This lesson follows a nanobody as it is revised against one target, the HTH marR-type domain-containing protein. Proteins of the MarR family are bacterial transcription regulators that bind DNA. Every structure here is computed, and each reported effect rests on a structure prediction model's scoring of the interface, not on a measurement.

Target sequence: MQNSEALSLSFALLATAGELVRRINDGVVARGHEGKSAYGFAFTRIAAGGATVSEVAVHLGVTKQAASQLVDELVRKGYVERRPHPRDARARLLVLTELGWANTRAAEEAAADVVREWSAVLGEAEVAELGRQLLRIAPKGPIRPSW

Starting design: EVQLQASGGGLVQAGGSLRLSCAASGRTDLILQMAWFRQAPGKEREFVTAINLLEDIASYTDSVKGRFTISRDNAKNTVYLEMNSLKPEDTAVYYCATSSALIADLRRDPSRIDYWGQGTQVTVSS

Computed backbone of the complex, before any changes:
Amino acid sequence: MQNSEALSLSFALLATAGELVRRINDGVVARGHEGKSAYGFAFTRIAAGGATVSEVAVHLGVTKQAASQLVDELVRKGYVERRPHPRDARARLLVLTELGWANTRAAEEAAADVVREWSAVLGEAEVAELGRQLLRIAPKGPIRPSW
Amino acid sequence: EVQLQASGGGLVQAGGSLRLSCAASGRTDLILQMAWFRQAPGKEREFVTAINLLEDIASYTDSVKGRFTISRDNAKNTVYLEMNSLKPEDTAVYYCATSSALIADLRRDPSRIDYWGQGTQVTVSS
């Protein structure tokens, strides 16, 4: 691949990812929820058996203070609740509420809508192959988009 | 369209260790979480652990935390369950399972499991 083609591919990926995020957020809002990317990234950590605020901070790559502010917002909006930690009586375990899980399902449905439009343009087999190839090269670990 | 092959079970004395593996084949692009469940005689199938294959986030049921570790080998589409400090209570058939859902609590909602492997027997003698 020529160097100019590699740069073009890079911009196409960035443009596509940015549009995907906007469409997911809009679709979540259309389904009656808060459509903020920071919520979704916190939800992925909390959904995995619960999390402390410190674990959310590590996952998001932010200070504990910033994670605490986000968690307070998620609790206030009814997406997250605090429970006694099963292994440390002085700690709080964050878990998704029923409303928090509904937000994650709304995001999944919104993403499916966008990908369906991609399938109309590229073909279903081509989108499936794109997904396979992206998963082979995607970095493992928390997803922290620059946008 | 996904096939799961679990192996590595056996008989071990209390305090011992085993390593289970679960190899996936077929439409592995449909796999975003892999999990282990277990079923003891006379009990319902229960969640043991899961790993999110994109963000590398693992979760564990409380009774196995610190003793069991889920890990993966992406090149072989295989996950492992390292089981240490085994107790007679860990005796069960262990099942691997997959989900195409990136964000789903497979403990609370096993209906999000898409494919189940056959089980592998783990027996821990006192």
């Amino acid at each position: 691949m020529q160097n100019s083609e590699a740069l073009s591919l890079s911009f196409a990926l960035l443009a596509t990812a940015g549009e995907l995020v906007r469409r997911i957020n809009d679709g979540v809002v259309a389904r009656g929820h808060e459509g903020k990317s920071a919520y979704g990234f916190a939800f992925t950590r909390i959904a995995a058996g619960g999390a402390t605020v410190s674990e959310v901070a590590v996952h998001l790559g932010v200070t504990k203070q910033a994670a605490s502010q986000l968690v307070d917002e998620l609790v206030r909006k009814g997406y997250v609740e605090r429970r006694p930690h099963p292994r440390d009586a002085r700690a709080r375990l964050l878990v998704l509420t029923e409303l928090g899980w509904a937000n994650t399902r709304a995001a999944e449905e919104a993403a499916a809508d966008v990908v369906r439009e991609w399938s109309a343009v590229l073909g279903e087999a081509e989108v499936a192959e794109l997904g396979r190839q992206l998963l082979r090269i995607a970095p493992k670990g928390p997803i922290r988009p620059s946008w | 369209e996904v096939q799961l092959q679990a192996s590595g079970g056996g008989l071990v004395q209390a305090g011992g260790s085993l390593r289970l593996s679960c190899a996936a084949s077929g439409r592995t692009d449909l796999i975003l979480q892999m999990a282990w469940f277990r079923q003891a005689p006379g009990k319902e199938r229960e969640f043991v652990t899961a790993i999110n294959l994109l963000e590398d986030i693992a979760s564990y049921t409380d009774s196995v935390k610190g003793r069991f570790t889920i890990s993966r080998d992406n090149a072989k589409n295989t996950v492992y369950l390292e089981m240490n400090s085994l107790k007679p209570e860990d005796t069960a058939v262990y099942y691997c399972a997959t989900s195409s859902a990136l964000i789903a609590d497979l403990r609370r909602d096993p209906s999000r499991i898409d494919y189940w492997g056959q089980g592998t027997q783990v027996t821990v003698s006192s």

Residues are numbered sequentially along each chain, not by an antibody scheme. The starting design sits on a mostly helical surface of the target, edged by a loop that runs from A138 to I143. Three regions of the nanobody share the work. In CDR1, D29 forms a salt bridge with the target's R132, R27 lies near that same arginine with a matching charge, and L32 rests on L135. In CDR2, L54 pairs backbone to backbone with G141 and its side chain meets I143, E55 reaches the backbone of I143, and I57 lies against R45, A48 and H59. In CDR3, I103 contacts T44 and T104, D105 sits against W101, and R112 forms a salt bridge with E108. From the framework, D62 adds a salt bridge with R87.

Each design below changes the running best at one or two positions. Try to guess each outcome before reading on.

Design 1: position 102

The replacement is L to F at position 102, in CDR3. The leucine has no lasting contact with the target, although it is close to a surface that offers T44 and I143.

L102F is expected to improve binding, by a plain margin, and it becomes the running best. F102 now lies against both T44 and I143. A likely reason is size: the larger aromatic ring covers nonpolar surface that the leucine leaves open.

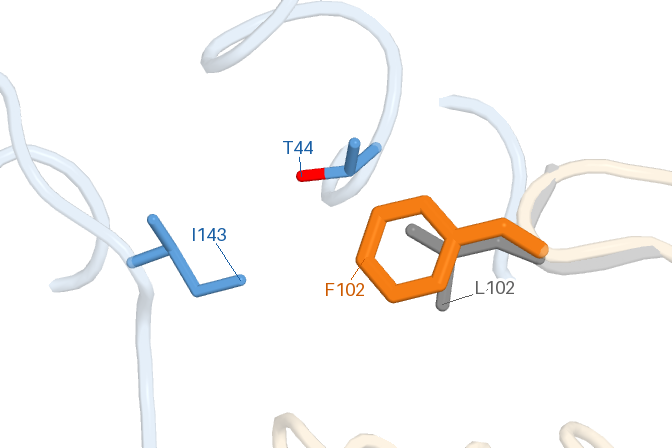
Close-up of L102F, with the old side chain in gray, the new one in orange and the target's T44 and I143 in blue. Each close-up shows one of several predicted models, with close polar atoms joined by dashes; the description keeps to bonds found in a majority of the models.

Design 2: position 32

The replacement is M for L at position 32, in CDR1. In the running best this leucine has no stable partner, though in the starting design it rests on the target's L135.

L32M is predicted to be a plain gain for binding, and it is carried forward. The new contact is modest, since M32 only grazes L135. Methionine is nonpolar, like leucine, so it suits this neighbor, but so light a touch does not really account for the gain.

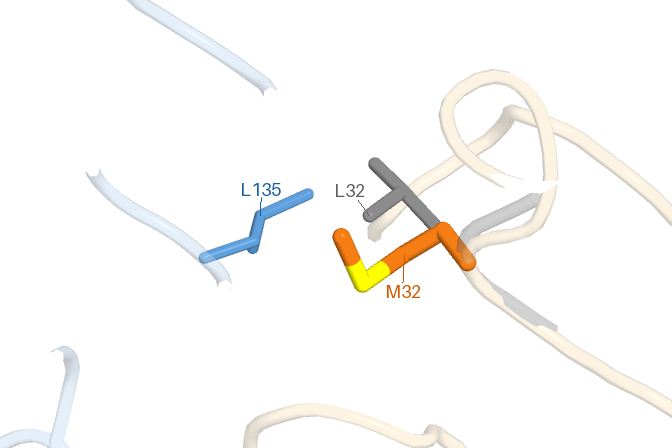
Close-up of L32M, with the target's L135 drawn.

Design 3: position 27

The replacement is R to N at position 27, in CDR1. The arginine sits near the target's R132, and two positive charges side by side should repel.

The R27N variant is predicted to keep the affinity of the running best, which stays as it was. N27 has no lasting contact with the target, while I57 in CDR2 picks up H59. Removing the like charge brings no visible benefit, perhaps because the arginine's repulsion is weak to begin with.

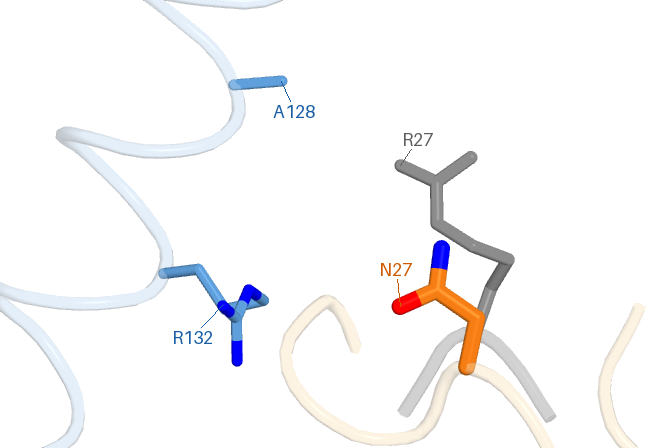
Close-up of R27N, with the target's A128 and R132 drawn.

Design 4: position 103

The replacement is I to S at position 103, in CDR3. The isoleucine lies against T44, W101 and T104, all on the target's helices.

Per the model, I103S probably impairs recognition of the target, and severely, so the running best is unchanged. S103 makes only slight contact with A47, W101 and T104. D62 regains its salt bridge with R87, but that does not make up the difference. Serine is small and polar, so it probably fills this mostly nonpolar spot poorly.

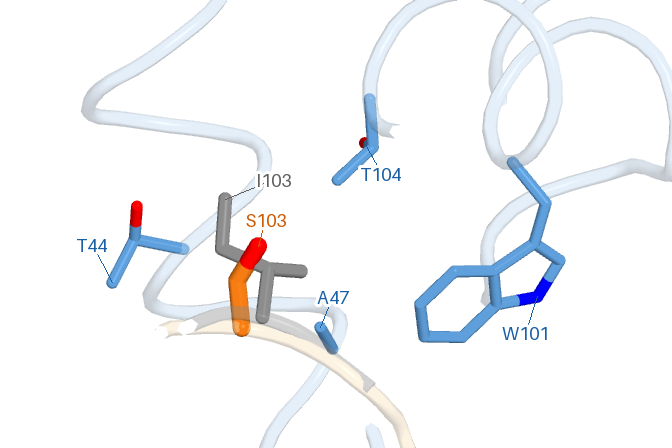
Close-up of I103S, with the target's T44, A47, W101 and T104 drawn.

Design 5: position 55

The replacement is L for E at position 55, in CDR2. The glutamate is busy: its side chain hydrogen-bonds to T44, to H59 and to the backbone of I143, and it also lies against G141, P142 and I143.

The short version for E55L: likely worse binding, by a plain margin. The design is set aside. L55 still touches T44 and I143, but a leucine side chain cannot hydrogen-bond, so all three of those bonds go. F102 also loses its contacts with T44 and I143. The lost polar contacts are the probable cause.

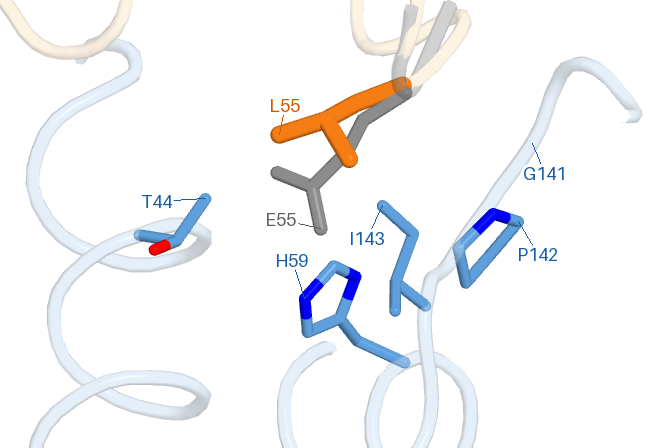
Close-up of E55L, with the target's T44, H59, G141, P142 and I143 drawn.

Design 6: position 54

The replacement is L to I at position 54, in CDR2. The leucine pairs with G141 through the backbone, and its side chain lies on I143.

L54I is expected to weaken binding, again plainly, and the running best stands. The backbone pairing with G141 survives, but I54 no longer reaches I143. Nearby, S59 lets go of A48, I57 gains H59, and R72 ends up close to K140, which carries the same charge. Isoleucine is as greasy as leucine but branches differently, so shape, not polarity, is the likelier problem.

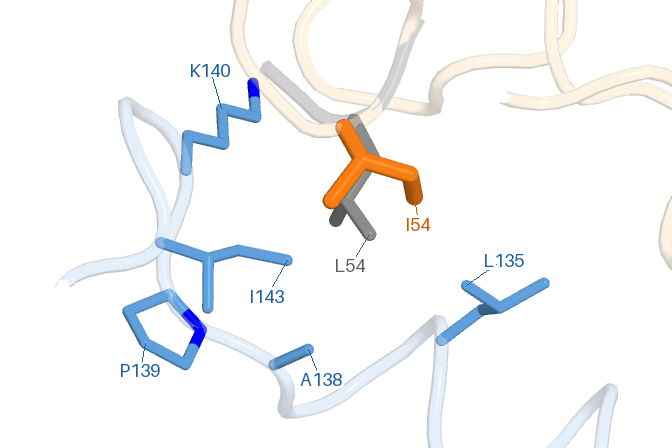
Close-up of L54I, with the target's L135, A138, P139, K140 and I143 drawn.

Design 7: positions 108 and 112

Two replacements come together in CDR3: R to Y at position 108 and R to Y at position 112. Each arginine holds a salt bridge to a glutamate on the target, R108 with E98 and R112 with E108.

The pair is predicted to be a loss for binding, and a large one, so neither change is kept. The model cannot place either tyrosine with confidence. Tyrosine carries no positive charge, so both salt bridges must go, which probably explains much of the drop. This design cannot say which arginine matters more.

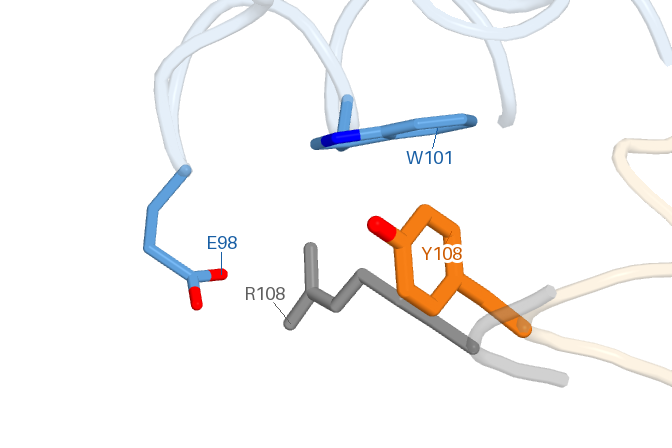
Close-up of R108Y, with the target's E98 and W101 drawn.

Design 8: position 101

The replacement is R for A at position 101, in CDR3. The alanine just grazes the target's E108, the same glutamate that R112 holds.

The A101R variant is predicted to lose affinity for the target, by a plain margin, and is not carried forward. R101 does form a salt bridge with E108, but R112 loses its own, and F102 slips off I143 while I57 gains H59. The new arginine seems to compete for a charge that is already taken, so one salt bridge replaces another.

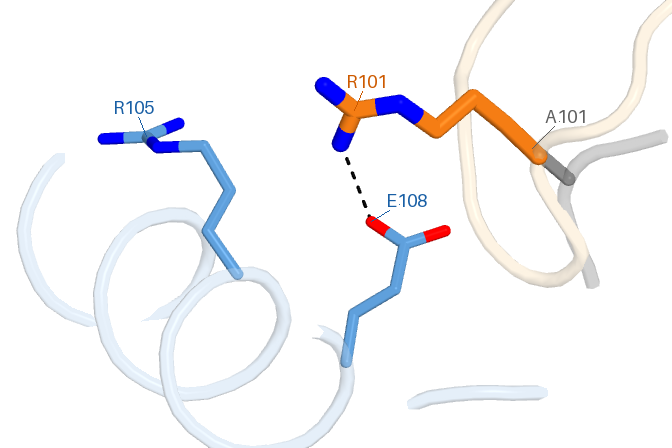
Close-up of A101R, with the target's R105 and E108 drawn.

Design 9: positions 57 and 104

Two replacements arrive together: I to L at position 57, in CDR2, and A to V at position 104, in CDR3. I57 lies against R45 and A48, and A104 lightly touches W101.

Per the model, I57L with A104V probably enhances recognition of the target, by a plain margin, and this design becomes the running best. L57 keeps R45 and A48, while V104 brushes A47 as well as W101. E55 gives up its bond to the backbone of I143. Valine's extra bulk may help beside W101, but the two changes are not separated, so neither can claim the gain.

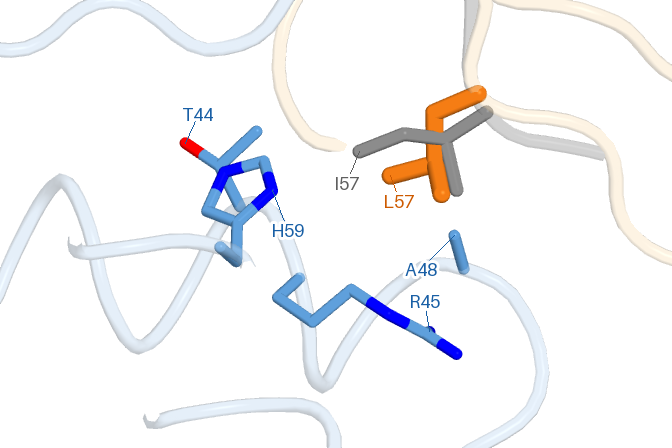
Close-up of I57L, with the target's T44, R45, A48 and H59 drawn.

Design 10: position 112

The replacement is R to P at position 112, in CDR3. In the running best, R112 forms its salt bridge with E108.

The short version for R112P: likely much worse binding, and the running best does not change. The model has no trustworthy placement for P112. Proline is uncharged and cannot answer E108, so the lost salt bridge is the simplest explanation. Here, unlike in the earlier pair, position 112 is tested alone.

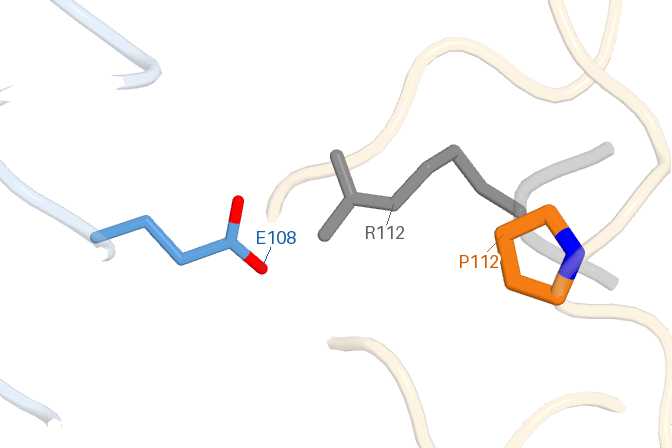
Close-up of R112P, with the target's E108 drawn.

Design 11: position 104

The replacement is T for V at position 104, in CDR3. The valine has light contact with A47 and W101.

V104T is expected to weaken binding, and by a wide margin, so valine stays. T104 of the binder touches the same two residues just as lightly, so the contacts do not explain the result. Valine and threonine are close in size, which leaves threonine's added polarity as a possible, unproven reason.

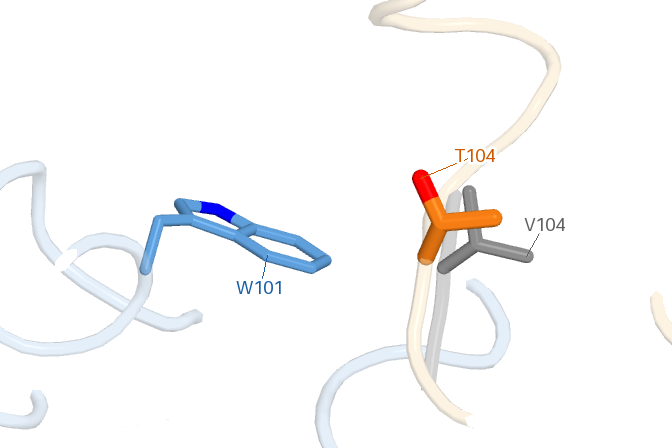
Close-up of V104T, with the target's W101 drawn.

Design 12: positions 104 and 108

Two replacements are made in CDR3: V to P at position 104 and R to K at position 108. V104 brushes A47 and W101, and R108 now only grazes W101.

This combination is predicted to be a large loss for binding, and it is dropped. P104 keeps a slight touch on W101 but not on A47, and K108 has no stable contact. E55 regains its bond to the backbone of I143, to no overall benefit. Proline restricts the backbone and may disturb the loop, but the two changes are not tested apart here.

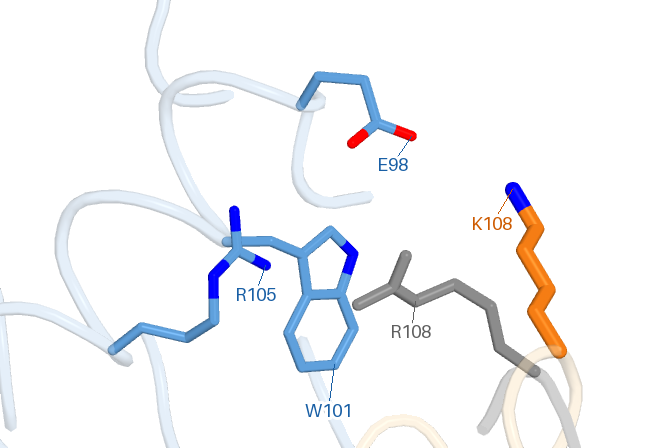
Close-up of R108K, with the target's E98, W101 and R105 drawn.

Design 13: positions 31 and 112

The replacements are I to Y at position 31, in CDR1, and R to F at position 112, in CDR3. I31 lightly touches L135, and R112 holds E108.

The variant with I31Y and R112F is predicted to lose a great deal of affinity for the target, so the running best remains. Neither new side chain finds a lasting contact. L54 loses its backbone pairing with G141 and F102 leaves I143, though E55 regains the backbone of I143. Phenylalanine has no charge to offer E108, which fits the drop, but the share due to I31Y is unknown.

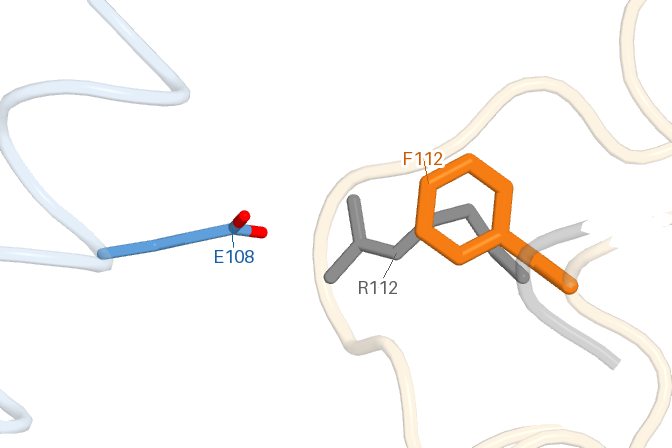
Close-up of R112F, with the target's E108 drawn.

Design 14: positions 54 and 108

Two replacements are paired: L to I at position 54, in CDR2, and R to K at position 108, in CDR3. L54 lies on L135 and I143 and pairs with the backbone of G141, while R108 barely meets W101.

Per the model, L54I with R108K probably impairs recognition of the target, by a plain margin, and it is not kept. I54 holds all of the leucine's contacts this time, and E55 regains the backbone of I143. K108 sits near R83, a like charge that may be unfavorable. The contacts give no fuller account, and the two changes cannot be told apart.

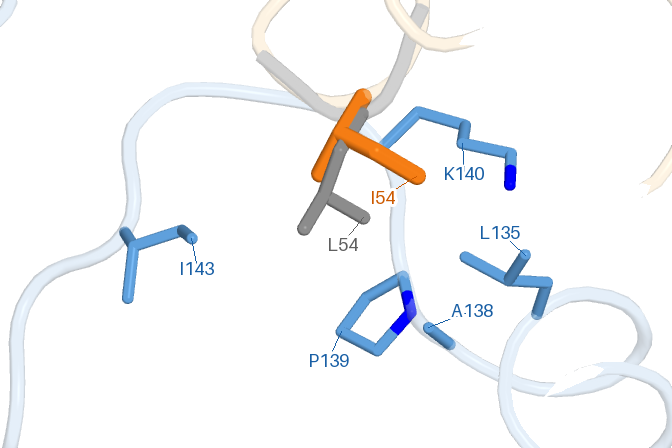
Close-up of L54I, with the target's L135, A138, P139, K140 and I143 drawn.

Design 15: position 55

The replacement is again L for E at position 55, now in the newer running best. Here E55 hydrogen-bonds to H59 and lies against I143.

The short version for E55L: likely much worse binding, and glutamate stays. L55 keeps I143 but loses H59, and F102 again comes away from T44 and I143. As before, a nonpolar side chain probably cannot replace the glutamate's polar contact.

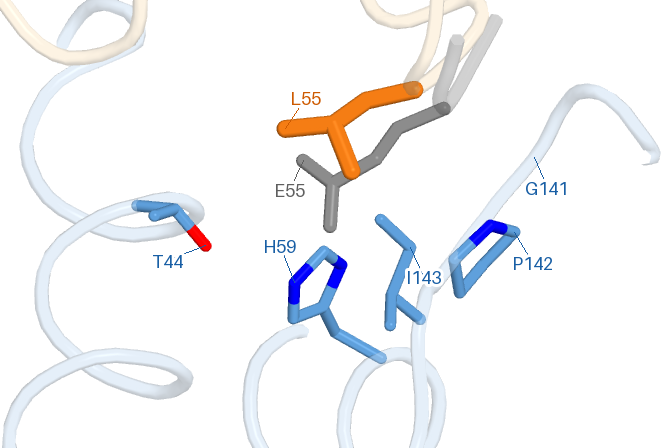
Close-up of E55L, with the target's T44, H59, G141, P142 and I143 drawn.

Design 16: positions 54 and 101

The replacements are L to I at position 54, in CDR2, and A to Q at position 101, in CDR3. L54 has its contacts with L135, I143 and G141, and A101 lightly touches E108.

L54I with A101Q is expected to weaken binding severely, so the running best holds. I54 keeps only L135, and Q101 still just grazes E108. F102 loses T44 and I143, and R112 loses its salt bridge with E108. The gains, E55 to the backbone of I143 and L57 to T44, do not compensate. Glutamine's extra bulk may crowd this area, but the blame cannot be divided.

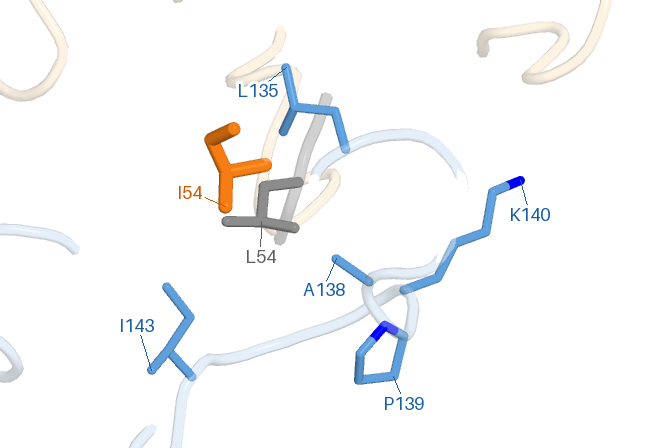
Close-up of L54I in the design that also carries A101Q, with the target's L135, A138, P139, K140 and I143 drawn.

Design 17: position 31

The replacement is S for I at position 31, in CDR1. The isoleucine makes only slight contact with L135.

I31S is predicted to be binding-neutral, and the running best stays as it is. S31 has no stable contact with the target. So little is touched beforehand that there is probably little to lose.

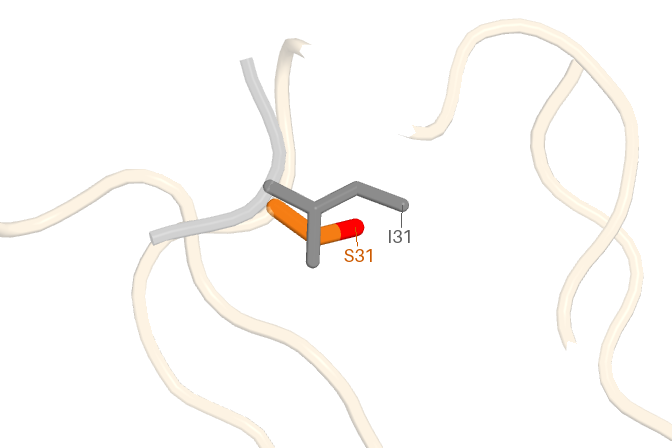
Close-up of I31S, where no target residue is close enough to be drawn.

The final design

The overall best is the design that carries L32M, I57L, L102F and A104V. It is predicted to bind far better than the starting design, and its modelled interface is a confident one.

Final design: EVQLQASGGGLVQAGGSLRLSCAASGRTDLIMQMAWFRQAPGKEREFVTAINLLEDLASYTDSVKGRFTISRDNAKNTVYLEMNSLKPEDTAVYYCATSSAFIVDLRRDPSRIDYWGQGTQVTVSS

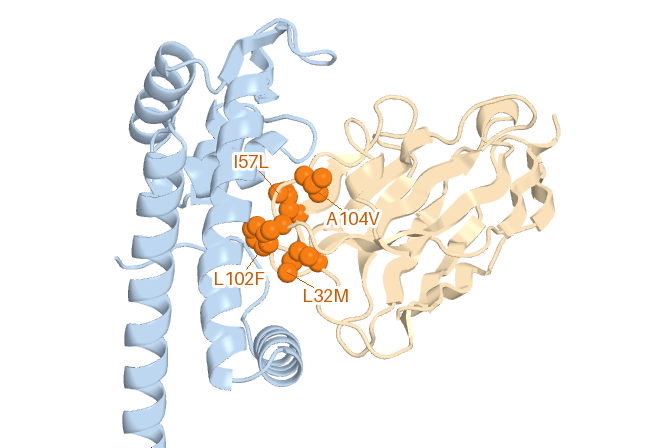
The whole final complex, with the target in pale blue, the binder in pale orange and the side chains that differ from the start as orange spheres.

What this target wants from a binder

The predictions favor a nonpolar center in CDR3. Position 102 wants a large aromatic side chain against T44 and I143, and position 103 a bulky nonpolar one, since serine fails there. At position 104 valine is favored over threonine; proline also does badly, though only alongside another change.

Around that center, charge and shape matter. Position 112 should stay arginine to meet E108: proline alone is costly, and tyrosine and phenylalanine each appear in losing pairs. Position 55 should stay glutamate, because leucine loses in both backgrounds. Position 54 prefers leucine to isoleucine, which loses alone and in both pairs. Position 101 is best left small: arginine there upsets the neighboring salt bridge, and glutamine appears only in a losing pair.

Some positions are more forgiving or less clear. Asparagine at position 27 and serine at position 31 change little, and methionine at position 32 is favored for reasons the contacts do not show. Leucine at position 57 is untested on its own, as is every change at position 108.

The predictions advise against polar replacements in the nonpolar center, against removing the charges that face E108 and H59, and against adding a second positive charge beside E108.